# Substitutions at a Nanobody Interface with the TubC N-terminal Docking Domain-Containing Protein

The target is the TubC N-terminal docking domain-containing protein from Diaphorobacter.

Target sequence: MTAAAILETLRDAGLQLNLTSEHTIKVKPATLLNDELRTLIRSHKDELAKLLEAEIDAHERGLDVWKEQTRWRERSTSYYMHHIGCADCIAAGRGAGYGERCAAGAGLWTVYQQASAKGAGC

Starting nanobody sequence: EVQLVESGGGTVQPGGSLRLSCEVSGTDVYPYSMGWDRQAPGKQRELVATIYSDGRINYADSVKGRFAISRDKDKNTVYLEMNNLKPEDTAVYYCDVPFPDFEGLILVYSWGQGTQVTVSS

Predicted structure:
């Protein structure tokens, strides 16, 4: 029986398990525990701690992804708001032979492309 | 803070005896159940003996008839008497005593340091 299956069994019974910074497992609520569930936790403490630690690490990675997506939205908004108000940048967006973006627009375009490429290819 | 202190390990010859002690400090509440686990190198931790709050006792089949668990409520201590020890009993032995928080809502599991038992000729 895998540690993931055990943890799911415990959670299906209505139990919350949390690993503290001192590597202690806290199980809530204690009133839902019986001798079988207490013994199951006791016999698999090491595996459950490793799994809970992995979940904490995965959750922190998810927050990093969310922060990057937020940054991308901000950069896209900055580029778009400049673009719609600048004739040089509108013209440059139409294709080769229509001229260059202005200096501010070129900078915003570069930052937008970098954020878009990371979101698409990373 | 609740502390678990295991003692009584050592090296003995096959057929020998040891008595392990686990003193629990930092709480006045006797735990729901108390027990001993062991872990040999490269193996998973296994339950050796349990004494439940109602006084029922359970042993692993591999130690039944050779080991005896007991407790002293006045000293907040659990014991494991190990007799007729075999090389297969070589492991780190852990006291395992979960305890409730102040409000009784959370059950806390922590790790003891363990005590080494070695059975060799």
């Amino acid at each position: 029986m895998t540690a993931a299956a055990i943890l799911e069994t415990l959670r299906d019974a209505g139990l919350q398990l949390n690993l503290t910074s001192e590597h202690t497992i806290k199980v809530k609520p204690a009133t839902l525990l019986n001798d079988e569930l207490r013994t199951l936790i006791r016999s698999h403490k090491d595996e459950l701690a490793k799994l809970l630690e992995a979940e904490i690490d995965a959750h922190e990675r998810g927050l990093d992804v969310w922060k990057e997506q937020t940054r991308w939205r901000e950069r896209s908004t900055s580029y778009y708001m400049h673009h719609i108000g600048c004739a040089d940048c509108i013209a440059a967006g139409r294709g080769a032979g229509y001229g260059e973006r202005c200096a501010a627009g070129a900078g915003l375009w570069t930052v937008y492309q970098q954020a878009s490429a990371k979101g698409a290819g990373c | 803070e609740v502390q678990l202190v295991e003692s009584g390990g050592g090296t003995v010859q096959p057929g020998g005896s040891l008595r392990l002690s686990c003193e629990v400090s930092g709480t006045d509440v006797y735990p729901y159940s108390m027990g001993w686990d062991r872990q040999a190198p490269g193996k998973q931790r296994e339950l050796v003996a349990t004494i439940y709050s109602d006084g029922r006792i359970n042993y692993a089949d591999s130690v039944k008839g050779r080991f005896a668990i007991s407790r002293d409520k006045d000293k907040n201590t659990v014991y494991l008497e190990m007799n007729n020890l075999k090389p297969e009993d070589t492991a780190v032995y852990y006291c395992d005593v979960p305890f409730p928080d102040f409000e009784g809502l959370i059950l806390v599991y922590s790790w003891g340091q363990g005590t080494q038992v070695t059975v060799s000729s």

No laboratory binding measurement enters this document: structures and effects alike are computed predictions. Residues are numbered sequentially along each chain.

## CDR3 beside the target strand

The first candidate carries one substitution in CDR3, Ile106→Val. Under Ile106→Val, predicted affinity for the target goes down. In the starting design, Ile106 rests against the side chains of target Lys26 and Lys28. The model gives no dependable placement for the variant, so the fate of these contacts is unknown. Valine is also nonpolar but smaller, and it may cover the two lysine side chains less well. The working design keeps Ile106.

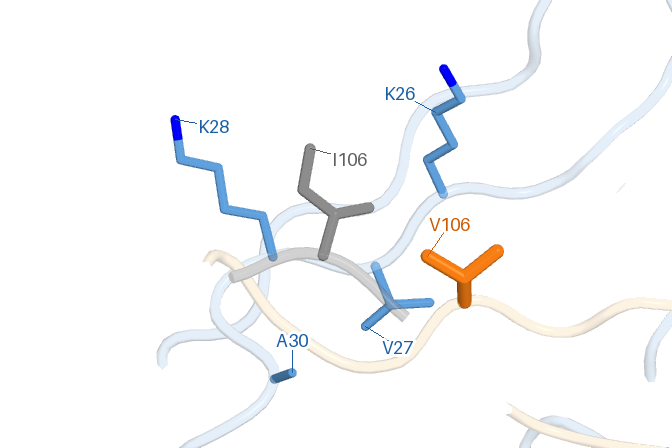
Close-up of Ile106→Val near target Lys26, Val27, Lys28 and Ala30, with the old side chain gray, the new one orange and the target's residues blue. Each close-up shows one of several predicted models, with close polar atoms joined by dashes; the discussion ignores those that don't recur across predictions.

The next candidate places a charged residue two positions along, with Val108→Arg. Looking at Val108→Arg, the predicted binding verdict is unfavorable. Val108 makes only light contact with target Thr24, Ile25 and Lys26. The arginine's own contacts cannot be read, because its modelled position is uncertain. A likely reason for the drop is repulsion, since arginine brings a positive charge close to positively charged Lys26. Val108 stays.

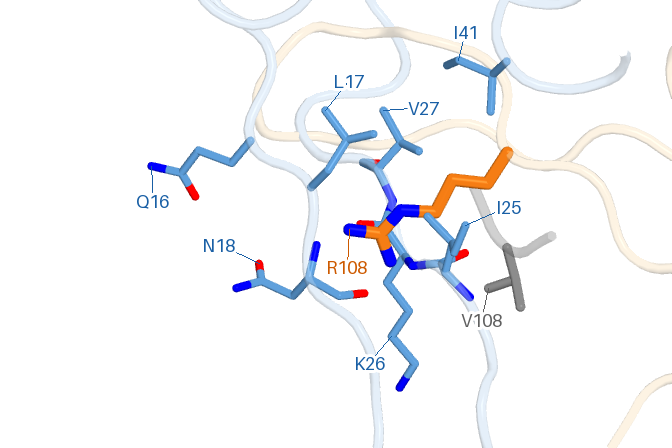
Close-up of Val108→Arg with nearby target residues including Ile25, Lys26 and Val27.

## CDR3 from Asp96 to Gly104

The third candidate tests Asp96→Glu, which lengthens an acidic side chain at the start of CDR3. For the Asp96→Glu variant, the interface with the target is predicted to bind worse. Asp96 forms salt bridges with target Arg42 and Lys45 and also lies against Arg42. Glutamate has the same charge, so the loss may come from its greater length, although no reliable pose exists to show how it sits. Asp96 remains in the working design.

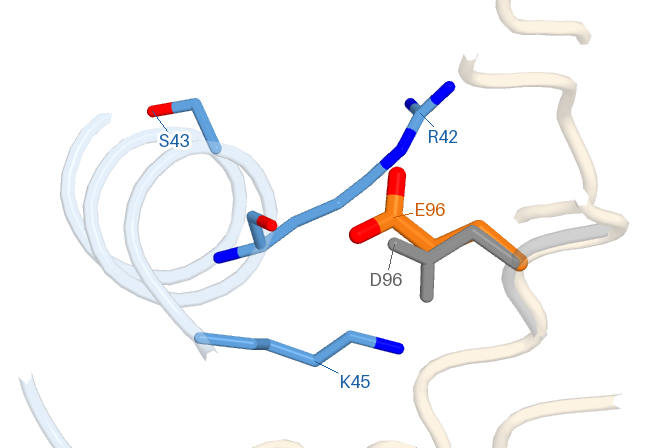
Close-up of Asp96→Glu near target Arg42, Ser43 and Lys45.

Gly104→Tyr follows, replacing the smallest residue in CDR3 with a large aromatic one. Binding affinity following Gly104→Tyr turns out lower, by prediction. Gly104 only brushes target Ala30. Tyrosine's bulk may be hard to fit in this close-set spot, but the model does not settle on a pose that would show it. Gly104 is retained.

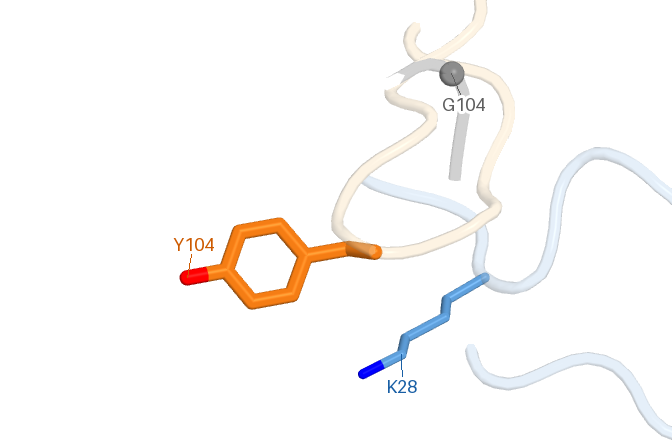
Close-up of Gly104→Tyr near target Lys28.

## Tyrosines, Leu105 and the Arg42 region

The fifth candidate combines Tyr32→Gly in CDR1 with Tyr109→Asn in CDR3. Under this pair, predicted affinity for the target goes down. Tyr32 lies against target Arg38. Tyr109 does more: it contacts Val27, Ile41, Arg42 and Lys45, its side chain hydrogen-bonds to the backbone of Arg38, and its backbone pairs with that of Ile25. Both substitutions remove a large aromatic side chain, which may cost contact area. The new contacts are unresolved, and the two effects cannot be separated. Neither substitution is carried forward.

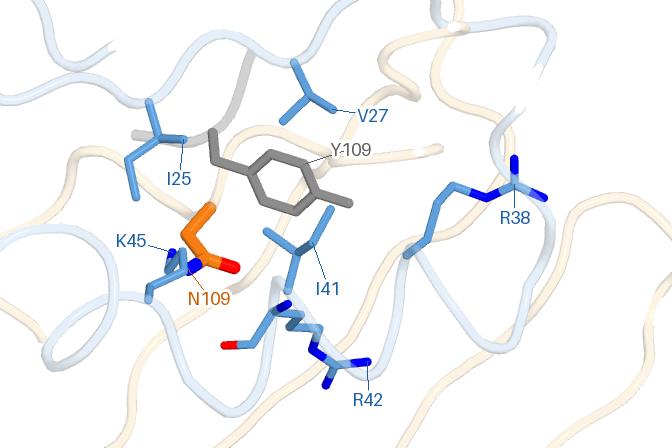
Close-up of Tyr109→Asn near target residues including Ile25, Val27, Arg38, Ile41, Arg42 and Lys45.

Leu105→Met, the sixth candidate, exchanges one nonpolar CDR3 side chain for another. Looking at Leu105→Met, the predicted binding verdict is unfavorable. The recorded role of Leu105 is a backbone-to-backbone hydrogen bond with target Ala30, and the variant's pose is too uncertain to say whether it survives. The contacts do not explain the drop. Leu105 stays.

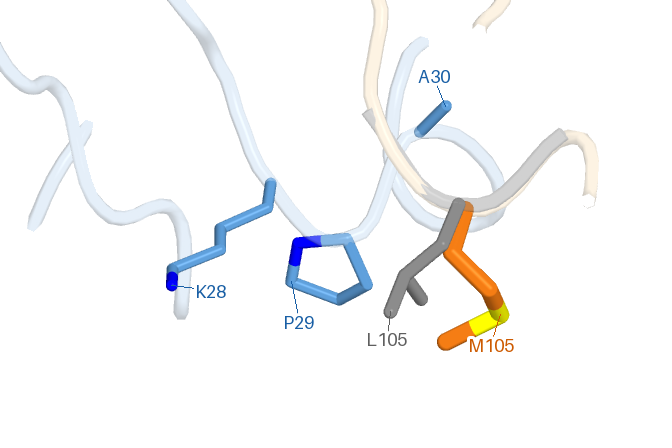
Close-up of Leu105→Met near target Lys28, Pro29 and Ala30.

The seventh candidate joins Asp96→Val and Tyr109→Phe, both in CDR3. For the Asp96→Val, Tyr109→Phe variant, the interface with the target is predicted to bind worse. Valine cannot supply the charge with which Asp96 holds target Arg42 and Lys45, and this is a plausible source of the loss. Phenylalanine keeps an aromatic ring but lacks the hydroxyl of Tyr109, whose side chain hydrogen-bonds to the Arg38 backbone. With no trustworthy pose and two substitutions at once, neither can be singled out. The working design is still the starting one.

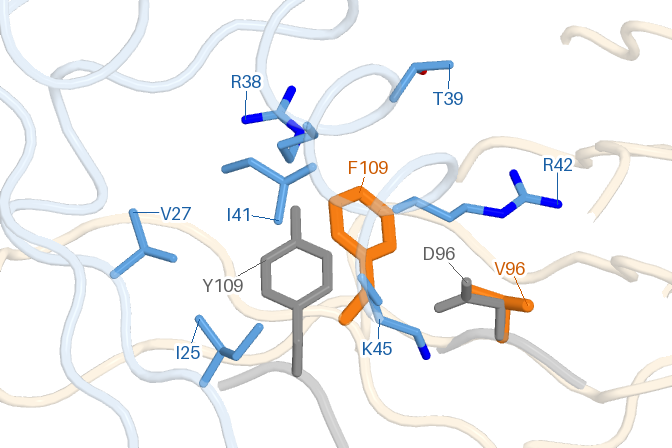
Close-up of Tyr109→Phe and Asp96→Val near target residues including Val27, Arg38, Ile41, Arg42 and Lys45.

## From CDR1 to the Lys26 and Arg38 side chains

The eighth candidate brings three substitutions: Ser33→Thr in CDR1, with Pro98→Glu and Val108→Thr in CDR3. Binding affinity following this trio turns out much higher, by prediction. Ser33 and Pro98 have no steady target contact beforehand. Afterward, Thr33 lightly meets target Arg38 and Arg42, Glu98 forms a salt bridge with Arg38, and Thr108 both touches and hydrogen-bonds to Lys26. Elsewhere, the salt bridge of binder Asp37 moves from Arg42 to Lys45, while backbone hydrogen bonds from Trp36 and Ala49 to Arg42 disappear. The new opposite-charge pairing at Arg38 may contribute, but the gain belongs to the trio as a whole. All three substitutions enter the working design.

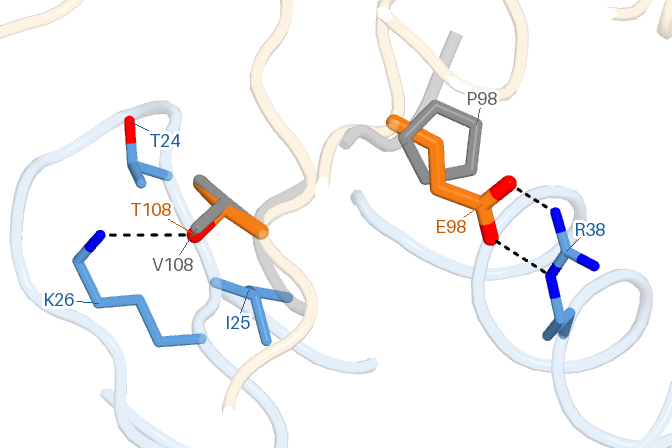
Close-up of Val108→Thr and Pro98→Glu near target Thr24, Ile25, Lys26 and Arg38.

The ninth candidate returns to position 106 with Ile106→Thr. Under Ile106→Thr, predicted affinity for the target goes up. Thr106 keeps the contacts with target Lys26 and Lys28, and Thr33 now rests more fully on Arg42. Some contacts vanish, among them the salt bridge between binder Asp101 and Lys26 and the hydrogen bond from the Tyr109 side chain to the Arg38 backbone. Threonine's polar hydroxyl may suit the setting between two lysines better than a purely hydrocarbon side chain. Thr106 joins the working design.

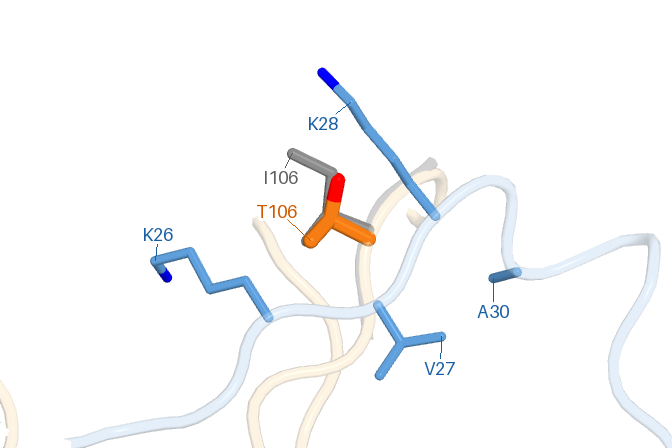
Close-up of Ile106→Thr near target Lys26, Val27, Lys28 and Ala30.

## Along target residues Lys26 to Ala30

The tenth candidate pairs Leu105→Asp with Thr106→Leu. Looking at this pair, the predicted binding verdict is neutral. Asp105 keeps the backbone pairing with target Ala30, adds a side-chain hydrogen bond to that residue's backbone and touches Pro29. Leu106 still covers Lys26 and Lys28. Against these additions, Thr33 loses its contact with Arg42. Gains and losses may offset each other, though the pair does not show what either substitution does alone. The working design keeps Leu105 and Thr106.

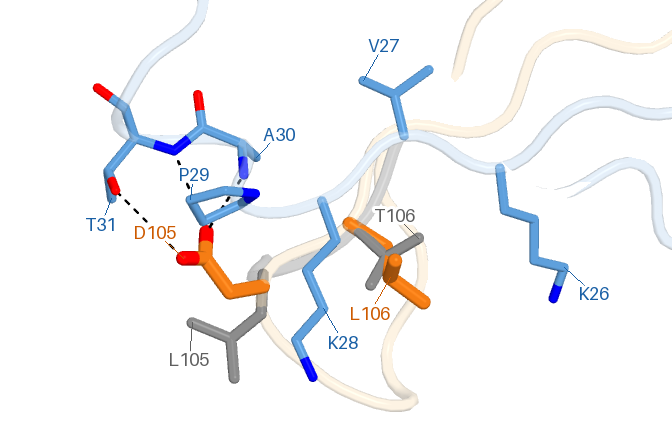
Close-up of Leu105→Asp and Thr106→Leu near target residues including Lys26, Lys28, Pro29 and Ala30.

The eleventh candidate combines Tyr32→Leu in CDR1 with Thr108→Val in CDR3. For the Tyr32→Leu, Thr108→Val variant, the interface with the target is predicted to bind better. Leu32 meets Arg38 as lightly as Tyr32 does in the working design. Val108 gives up the hydrogen bond to Lys26 but rests against its side chain. Ser110 gains side-chain hydrogen bonds to Thr24 and to the backbone of His23. The contacts do not show which substitution matters more. Both are carried forward, so position 108 is valine again.

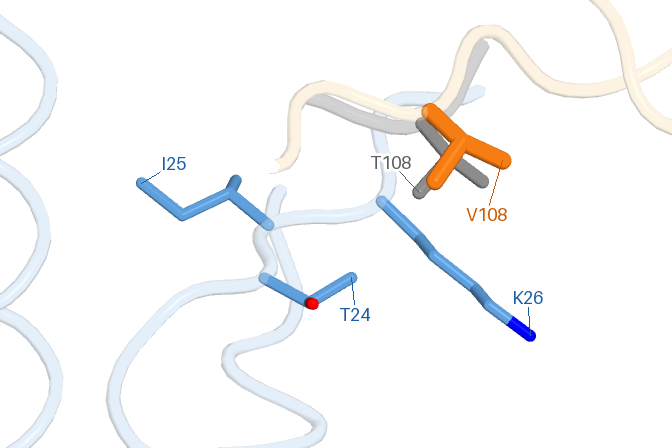
Close-up of Thr108→Val near target Thr24, Ile25 and Lys26.

The twelfth candidate holds Thr106→Val and Tyr109→Pro. Binding affinity following this pair turns out much lower, by prediction. In the working design, Thr106 covers Lys26 and Lys28, while Tyr109 reaches Val27, Ile41 and Arg42 and pairs through its backbone with Ile25. The replacements have no well-defined pose. Losing the broad aromatic side chain of Tyr109 may be costly, but the shared trial leaves the blame undivided. Both original residues stay.

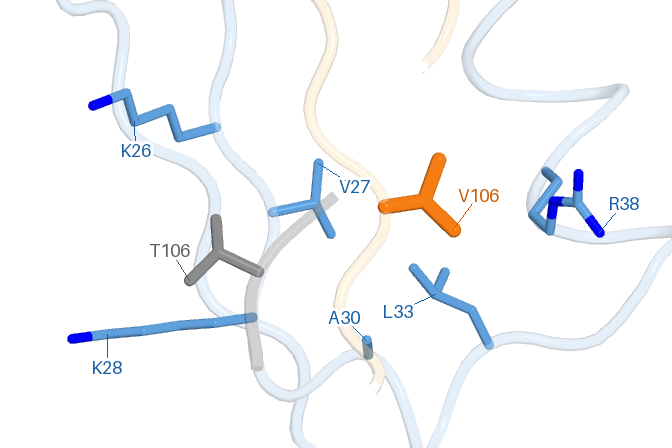
Close-up of Thr106→Val near target residues including Lys26, Val27, Lys28 and Ala30.

## The outer CDR3 and Leu107

The thirteenth candidate carries Phe102→Ser, Leu105→Asp and Val108→Thr. Under these three substitutions, predicted affinity for the target goes down. Position 102 has no steady target contact before or after. Asp105 retains the backbone pairing with Ala30, and Thr108 regains a hydrogen bond to Lys26. Farther away, Thr33 loses its hold on Arg42 and Leu47 its contact with Ser43, while binder Arg56 gains a salt bridge with Asp35. The lost contacts may outweigh the new ones, but no single substitution can be blamed. None is kept.

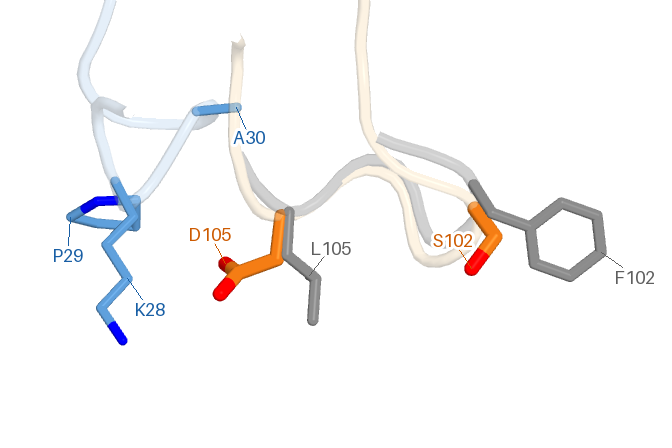
Close-up of Leu105→Asp and Phe102→Ser near target Lys28, Pro29 and Ala30.

Pro100→Arg, the fourteenth candidate, adds a long, charged side chain in CDR3. Looking at Pro100→Arg, the predicted binding verdict is neutral. Pro100 has no steady contact with the target, and Arg100 only skims Ala30. That small, nonpolar residue offers no charge for arginine to pair with, which may be why little changes. The working design keeps Pro100.

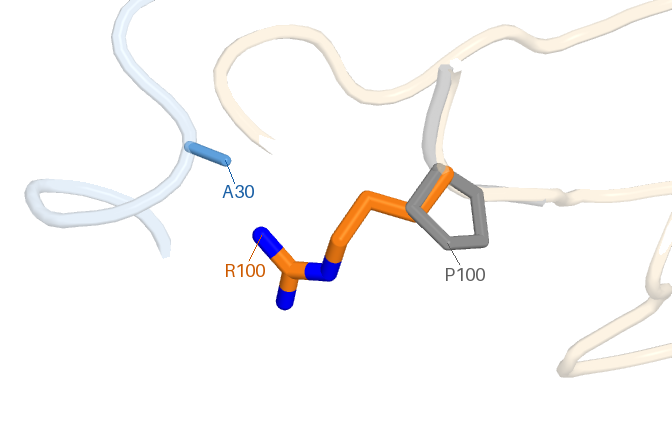
Close-up of Pro100→Arg near target Ala30.

The fifteenth candidate changes a central CDR3 residue, Leu107→Arg. For the Leu107→Arg variant, the interface with the target is predicted to bind far worse. Leu107 lies against target Leu33 and Arg38 and pairs through its backbone with Val27. Arg107 preserves that pairing and the Leu33 contact, touches Ala30, and loses the contact with Arg38. A charged side chain is probably a poorer match than leucine for nonpolar Leu33. Leu107 stays.

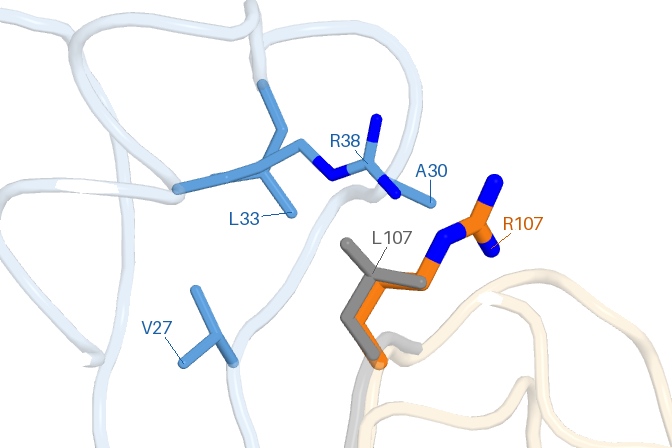
Close-up of Leu107→Arg near target Val27, Ala30, Leu33 and Arg38.

The sixteenth candidate unites Leu105→Asp, Thr106→Leu and Leu107→Arg. Binding affinity following this trio turns out much lower, by prediction. Asp105 touches Pro29, Leu106 retains Lys28 but not Lys26, and Arg107 again loses its contact with Arg38, now sitting near it as a like charge. That repulsion may contribute. New salt bridges from binder Arg45 to Asp46 and Arg56 to Asp35 do not rescue the prediction. None of the trio is adopted.

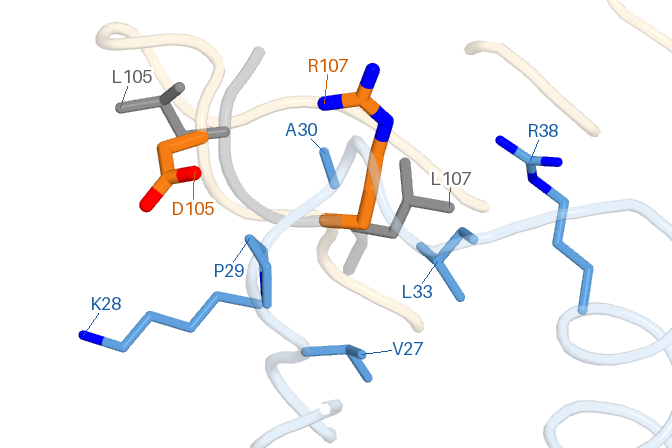
Close-up of Leu107→Arg and Leu105→Asp near target residues including Val27, Pro29, Ala30, Leu33 and Arg38.

## The complete interface

The best design overall is the eleventh candidate. Relative to the start it carries Tyr32→Leu, Ser33→Thr, Pro98→Glu and Ile106→Thr, and its predicted improvement is large.

Final nanobody sequence: EVQLVESGGGTVQPGGSLRLSCEVSGTDVYPLTMGWDRQAPGKQRELVATIYSDGRINYADSVKGRFAISRDKDKNTVYLEMNNLKPEDTAVYYCDVEFPDFEGLTLVYSWGQGTQVTVSS

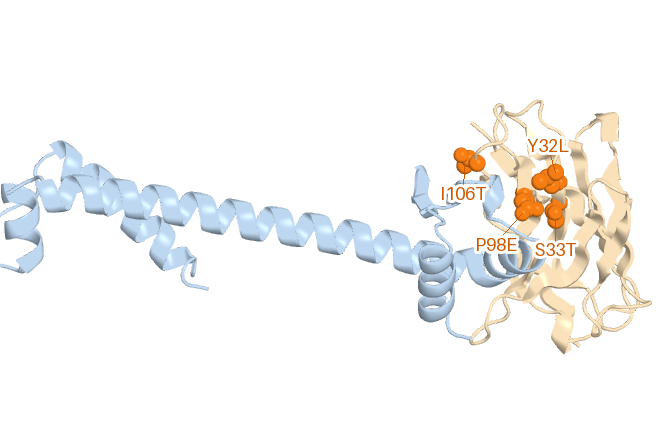
The whole final complex, with the target pale blue, the binder pale orange and the side chains that differ from the start shown as orange spheres.

## What this target wants from a binder

The predictions favor a CDR3 that runs along target residues Ile25 to Ala30 and presents a different kind of side chain at each position. Position 107 calls for a nonpolar residue: leucine serves Leu33 and Arg38, and arginine is sharply unfavorable alone. At 106, threonine is favored over isoleucine between Lys26 and Lys28, and valine falls below isoleucine; leucine is tested only in combinations. At 108, a small side chain suits Lys26, with valine and threonine both found in improved designs, whereas arginine is best avoided.

The positively charged patch of Arg38, Arg42 and Lys45 favors acidic partners. Aspartate at 96 is preferred to the longer glutamate, while glutamate at 98 reaches Arg38 in the design with the largest single gain, though it arrives with two other substitutions. Tyr109 appears worth keeping, since asparagine, phenylalanine and proline there all accompany losses, always alongside a second change.

Gly104 should stay small, and Leu105 is safer than methionine; aspartate at 105 remains unresolved. Arginine at 100 adds nothing evident. In CDR1, leucine at 32 and threonine at 33 belong to improved designs, but neither is tested alone. Above all, the predictions advise against adding positive charge where CDR3 meets the target's lysines and arginines.